Designing a minibinder against a Streptomyces repeat protein

The target is a tetratricopeptide repeat protein from Streptomyces, possibly one domain of a longer chain. The site is a mostly helical surface with nonpolar, polar and charged side chains.

Target sequence: AGDLGRAIPLLETTLTQREQILGDTHSNTLISRNNLAFAYQAAGDLERAIPLLETTLTQYEQILGDTHPDTLTSRNNLALAYQAAGDLERAIPLLETTLTQREQILGDTHPHTLTSRNNLVAARKTASAVQQPGTAISATAPDHKPPQTPPEQPV

The starting binder has 87 residues: PEELFEEMEKAVEGYSPEGIEKYNKKQAKLYSKLIKEIDKIKDKEEKEENLLRLVKFIDDNAQGPSENKEKINQITKKAFSLLKELD

This is the structural model for those sequences.
């Protein structure tokens, strides 16, 4: 197994202990859940990462509110995990919300806002490619008639 | 990197709950220095062991909620990326 195969059991043990001792909503439990999700995501195990990130976001929203920096970071992390899993229908709304709130709170030129903008652009580019395989994502606004391109030909 | 691990351990001994923002800021500085030193290690086994020690330390000593946790999260993600690269 990879080197993460040694890290993950340590993080699993910490999370289990914190859930038992501190409870599911304690700030330190949320941190441990988030760290374990990071490790699963790095390992490519999105099936295990995503439920942890969903729980983490829900708890941050309830405890800290929608605009707290930890909530925004959690929303972005979940969106990136959905995007990695190919679930752009769920990823894109989260990326849009994160961008809007970072623009309002941090301003347009803040590094975290710029990162959110880039993440959203990348997700939209991927979503456009999935709907029209084999075509480049248009840099222009969508138009109600697709441009005529040389047909790649239906295969 | 052992010297920085020892410094981190001493900083934890001085932790006070009233100063969680200051605690996390200090830990973020120490973790940032340590990950940079570990990244320079050429021997893969030594690098792996130091990365595992760092991530376990971060996880064992994590305190929240705190606005200073963003840097610590970035360092944690970097450490996992480096562990993955050692595959």
């Amino acid at each position: 197994a990879g080197d993460l195969g040694r890290a993950i059991p340590l993080l699993e043990t910490t999370l289990t202990q914190r859930e038992q001792i501190l409870g599911d909503t304690h700030s330190n439990t949320l941190i441990s859940r988030n760290n374990l999700a990071f490790a699963y995501q790095a390992a490519g195990d999105l099936e295990r990462a995503i439920p942890l990130l969903e729980t983490t976001l829900t708890q941050y929203e309830q405890i800290l509110g929608d605009t707290h920096p930890d909530t925004l970071t959690s929303r972005n992390n979940l969106a990136l995990a959905y995007q990695a899993a190919g679930d752009l229908e769920r990823a894109i709304p989260l990326l849009e919300t994160t961008l809007t709130q970072r623009e309002q709170i941090l301003g347009d030129t803040h590094p975290h806002t710029l990162t959110s903008r880039n993440n959203l652009v990348a997700a939209r580019k991927t979503a456009s490619a999935v709907q029209q395989p084999g075509t480049a994502i248009s840099a222009t606004a969508p138009d109600h008639k697709p441009p005529q391109t040389p047909p790649e030909q239906p295969v | 990197p052992e010297e920085l691990f020892e410094e981190m351990e001493k900083a934890v001994e001085g932790y006070s709950p009233e100063g969680i923002e200051k605690y996390n800021k200090k830990q973020a500085k120490l973790y940032s220095k340590l990950i940079k030193e570990i990244d320079k290690i050429k021997d893969k086994e030594e690098k792996e062991e130091n990365l595992l020690r760092l991530v376990k330390f971060i996880d064992d000593n994590a305190q929240g909620p705190s606005e200073n946790k963003e840097k610590i999260n970035q360092i944690t993600k970097k450490a996992f990326s480096l562990l993955k690269e050692l595959d």

All structures and effects on binding described here come from computer prediction, and none has been measured at the bench.

The binder meets the target mainly through helices 3 and 4 and the loop between them. Each design is built on the current lead, initially the starting binder, and compared with it. Target residues are labelled as such; all others are the binder's.

The first design combines E49L and L83A. E49, in helix 3, forms a salt bridge with target R6, while L83, in helix 4, rests against target D3 and L4. The pair is predicted to be damaging. No reliable binding pose emerges, and either the missing charge or the smaller nonpolar side chain could be responsible.

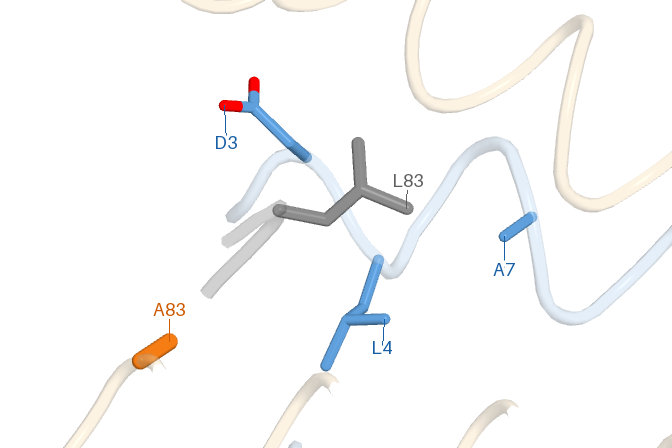
L83A near target D3, L4 and A7, overlaid on the earlier pose, with the old side chain gray, the new one orange and target residues blue. Dashes in these pictures mark polar contacts in a single prediction; the discussion ignores those that don't recur across predictions.

The next design makes L83A alone, shortening the leucine that touches target D3 and L4. The modelled interaction gets weaker, again without a dependable pose. This substitution is enough for a loss, probably because alanine cannot cover target L4.

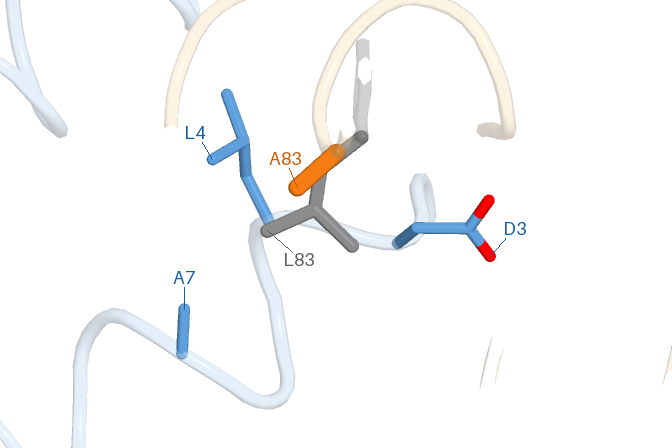
L83A overlaid on the earlier pose, beside target D3, L4 and A7.

E49D shortens the acid paired with target R6 by one carbon. It is predicted to be tolerated, and the lead stays unchanged. The pose shifts and the salt bridge survives, while K69 gains bonds to target Y60 and D70, and E70 meets target T73. Either acid seems able to serve here.

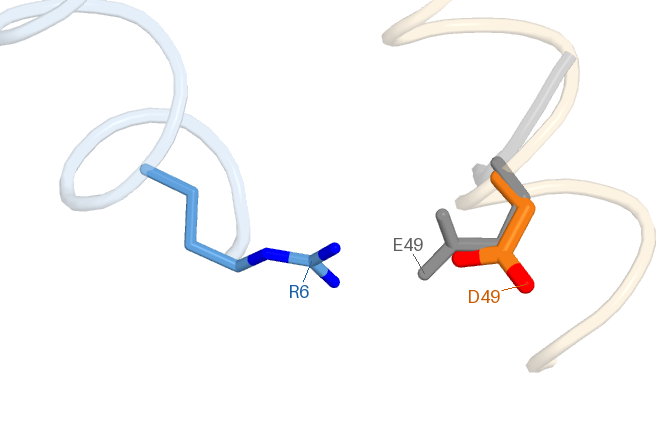
E49D with target R6.

F80L replaces a helix 4 phenylalanine that lies against target L4, L11, F38 and A39. The modelled interaction gets much stronger, and this design becomes the current lead. Leucine touches only target F38 and A39, but the pose shifts, adding a hydrogen bond from Q63 to target N28 and a salt bridge from K69 to target D70. The smaller side chain may let the whole binder settle better, even though it reaches fewer neighbours itself.

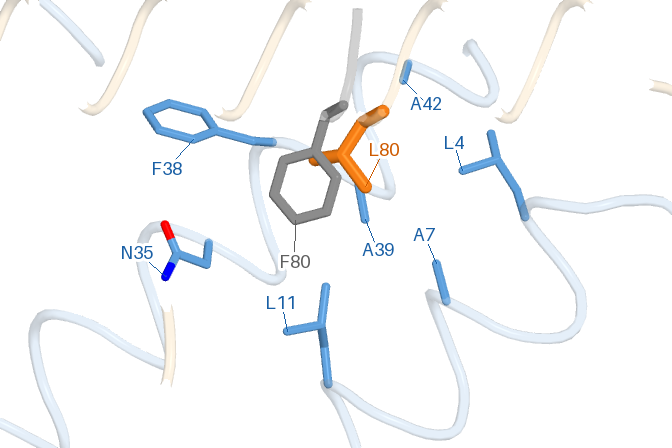
F80L among target L4, L11, F38 and A39.

L52Y puts an aromatic ring in helix 3, where leucine sits against target R6 and A7. The substitution is predicted to be severely damaging. Tyrosine keeps those neighbours and adds target L10, but V55 leaves target L11, and the Q63 and K69 bonds just gained disappear. The ring plausibly props the surfaces apart.

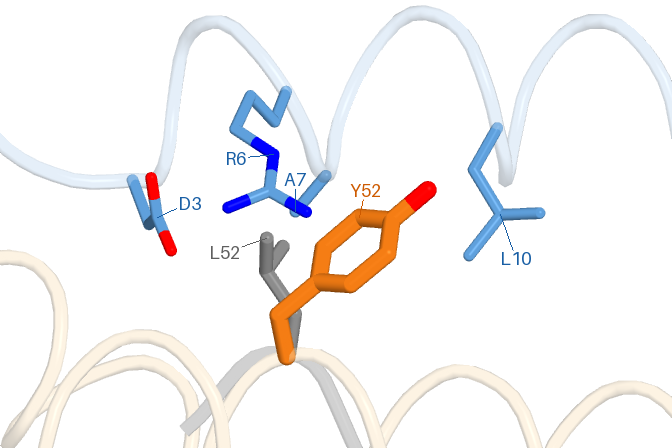
L52Y beside target D3, R6, A7 and L10.

Another design joins L52F, at that same leucine, with E70R. E70, in helix 4, contacts target T73 and forms a salt bridge with target R102. Together they make the modelled interaction far weaker, leaving no trustworthy pose. Crowding at 52 would fit the tyrosine result, and arginine at 70 may repel target R102, but the two effects cannot be separated.

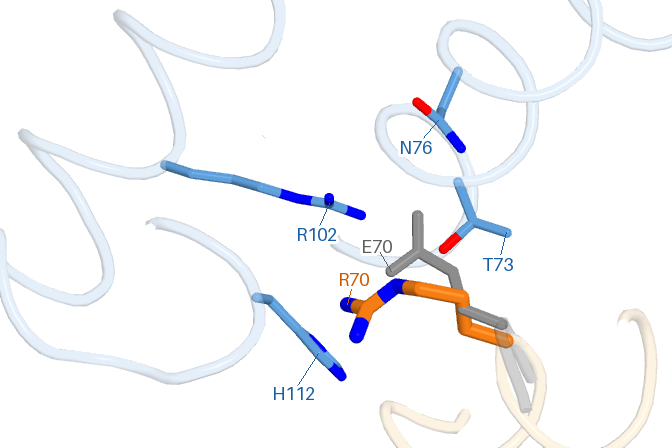
E70R overlaid on the earlier pose, near target T73, R102 and H112.

E48D shortens the other helix 3 glutamate that pairs with target R6. The prediction is that this is highly damaging, and the binder cannot be placed with confidence. Charge is conserved, so reach or geometry probably matters. The same exchange was tolerated at 49: neighbouring acids can have different requirements.

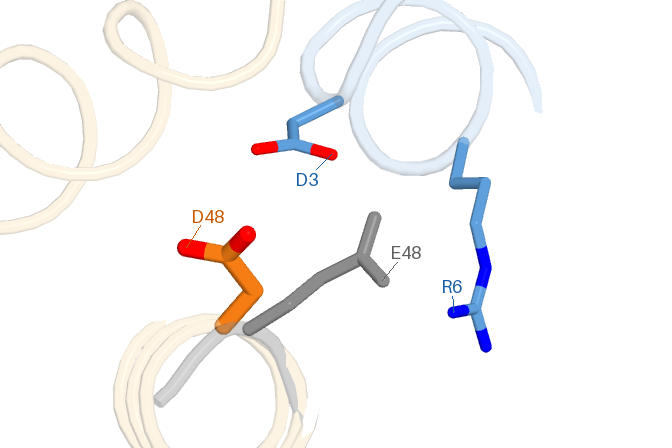
E48D overlaid on the earlier pose, with target D3 and R6.

E45K and K69L come next, together. E45, in helix 3, has no consistent target contact, and K69, in helix 4, makes its salt bridge with target D70. The combination is predicted to be advantageous and becomes the current lead, keeping F80L. K45 also stays clear of the target, while L69 lies against target I31 and T76 loses contact with target F38. A nonpolar contact may be worth more here than a salt bridge that competes with water, although neither substitution is tested alone.

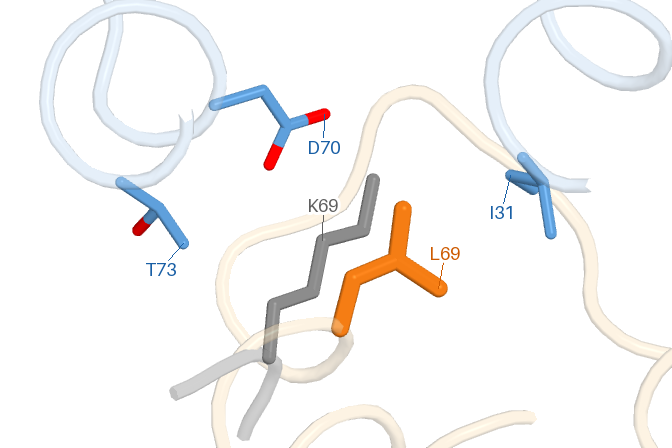
K69L with target I31, D70 and T73.

E70S removes a glutamate that now hydrogen bonds to target T73, touches target H112 and pairs with target R102. The modelled interaction is essentially unchanged, so the lead keeps E70. Serine only grazes target T73 and H112, and D87 gains a hydrogen bond to the backbone of target D3. The glutamate's contacts appear dispensable, or else are compensated.

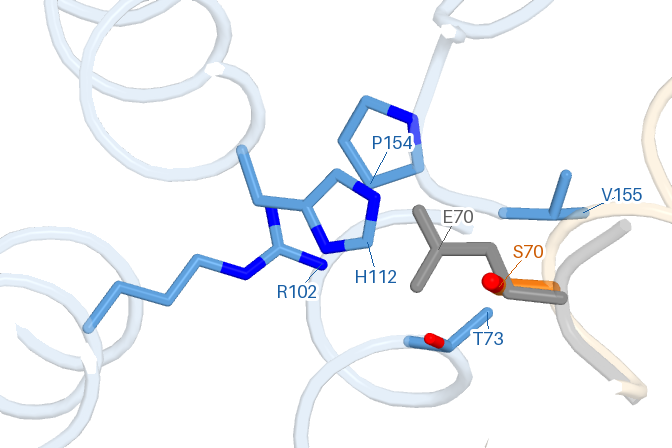
E70S near target T73, R102 and H112.

D59S alters a helix 3 aspartate that contacts target L11, hydrogen bonds to target T14, S32 and N35, and makes a backbone hydrogen bond with target R18. Here the modelled interaction gets much weaker, and no convincing pose remains. A lone hydroxyl probably cannot sustain the network that the carboxylate organises.

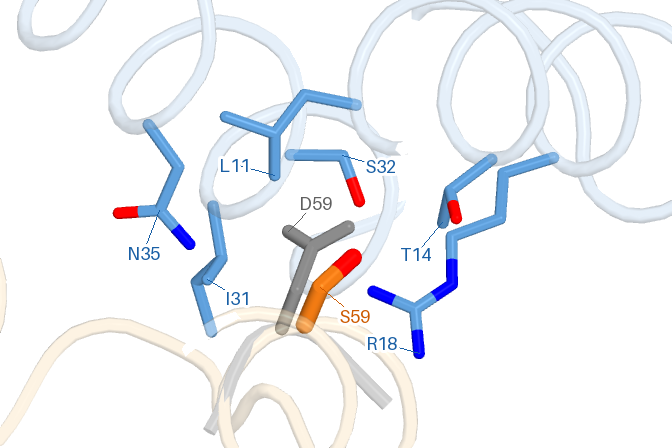
D59S overlaid on the earlier pose, among target T14, R18, S32 and N35.

The following design pairs E6K with D60I. E6, in helix 1, makes no lasting contact, and D60, in helix 3, has a backbone hydrogen bond with target R18. This is predicted to be damaging. K6 stays off the target and I60 keeps the bond, so the contacts do not explain the loss. Both substitutions remove negative charge, which might matter near target arginines.

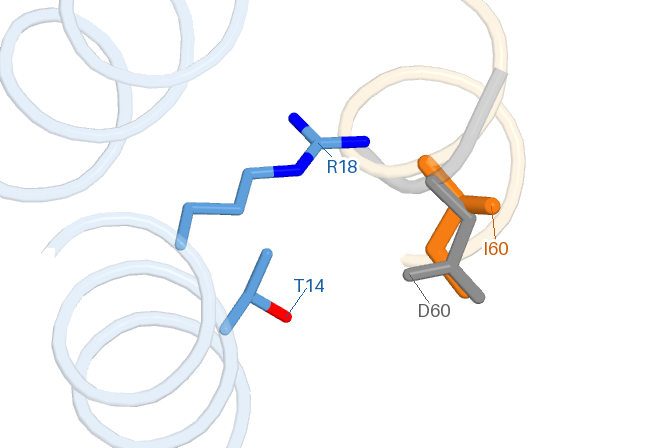
D60I beside target T14 and R18.

E70K and L80F change the glutamate facing target T73, R102 and H112 and the leucine on target F38 and A39. The modelled interaction weakens sharply. K70 has no stable partner, and F80 spreads onto target L4, L11 and N35 as well. The pose shifts, separating E49 from target R6 and costing D59 its contacts with target L11 and T14. This agrees with the earlier preference for leucine at 80, though the charge reversal may contribute.

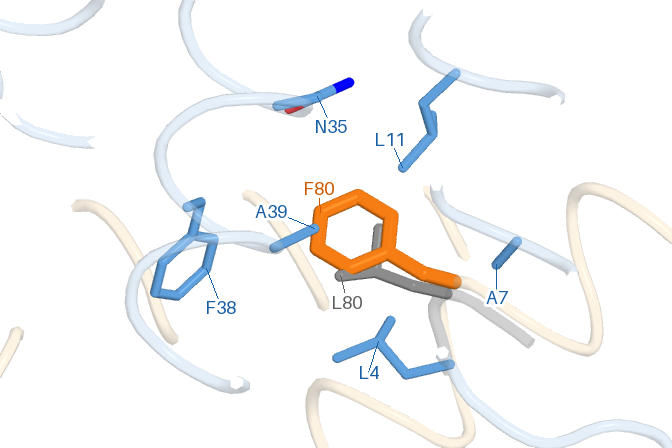
L80F among target L4, L11, N35, F38 and A39, with the old binder overlaid on the new pose.

L69A trims the leucine resting on target I31. It is predicted to be very damaging. Alanine loses touch with the target, D59 loses its bond to target S32, and E70 loses its bond to target T73 and contact with target H112, although K84 now meets target G2. Leucine seems to steady this end of the interface, which supports its part in the earlier gain.

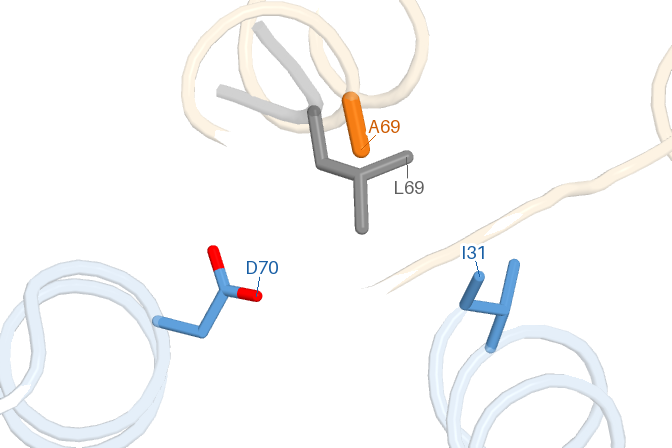
L69A with target I31 and D70.

E48D returns alongside P65W, changing the partner of target R6 and a loop proline that contacts target L64. With both, the modelled interaction gets far weaker and the pose is unresolved. Since E48D alone caused a large predicted loss in an earlier lead, little can be inferred about tryptophan.

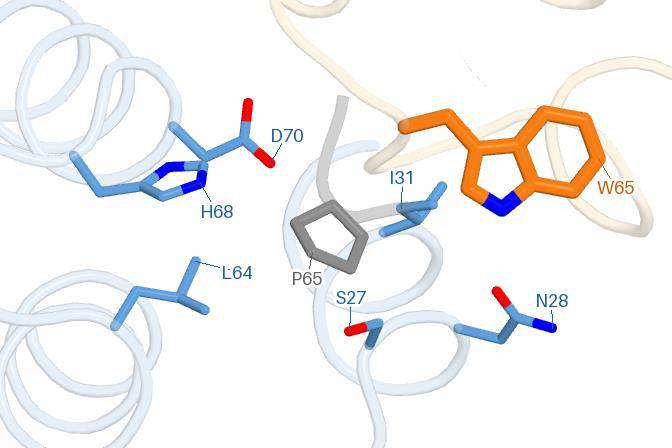
P65W overlaid on the earlier pose, near target N28, I31, L64 and H68.

L52N and D60F replace the leucine on target R6 and A7 and the aspartate beside target R18. The pair is predicted to be strongly damaging, with no credible pose. Asparagine may be too polar for the leucine's place, or phenylalanine unsuitable at 60; the design cannot distinguish these.

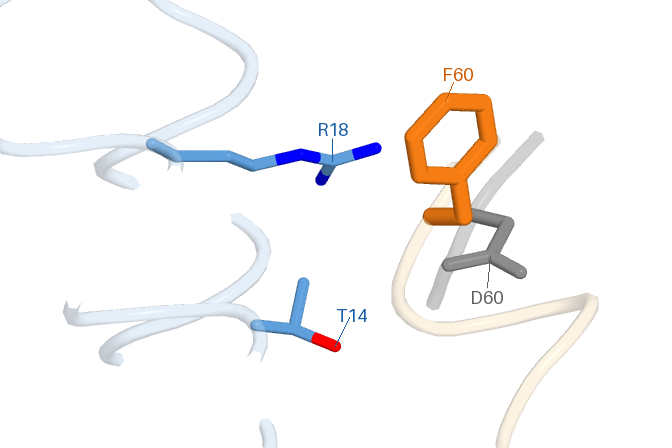
D60F overlaid on the earlier pose, beside target T14 and R18.

E67A and L83N both lie in helix 4, where E67 only brushes target P69 and D70, and L83 contacts target L4. The modelled interaction becomes much weaker, and no pose can be trusted. Given the L83A result, losing nonpolar cover of target L4 is the likelier cause, though E67A may contribute.

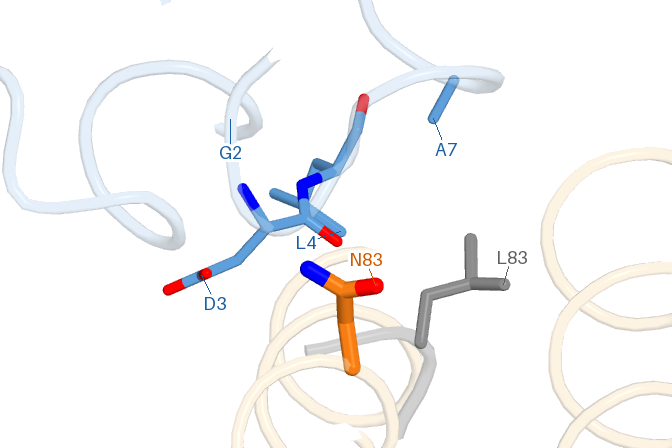
L83N overlaid on the earlier pose, near target G2, D3, L4 and A7.

The best design overall carries E45K, K69L and F80L. Its interface is confidently modelled, and its predicted interaction is much stronger than that of the starting binder.

Its sequence is: PEELFEEMEKAVEGYSPEGIEKYNKKQAKLYSKLIKEIDKIKDKKEKEENLLRLVKFIDDNAQGPSENLEKINQITKKALSLLKELD

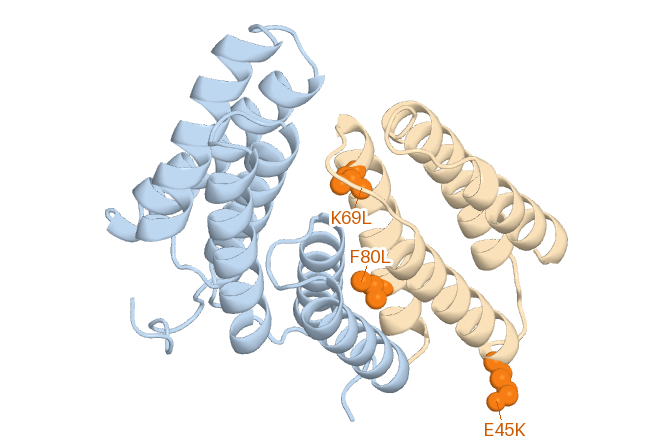
The final complex, with the target pale blue, the binder pale orange and side chains that differ from the start as orange spheres.

For this target, the predictions favor medium-sized nonpolar side chains at four binder positions: L52 against target R6 and A7, L69 against target I31, L80 against target F38 and A39, and L83 against target L4. They also favor a full-length glutamate at 48 for target R6 and an aspartate at 59 for target T14, S32 and N35. Position 49 accepts either acid, and 70 accepts serine.

The predictions argue against aromatic rings at 52 and 80, alanine at 69 or 83, and shorter side chains at 48 or 59. Positive charge at 70, nonpolar residues at 60 and asparagine at 52 or 83 are also suspect, but appear only in paired substitutions.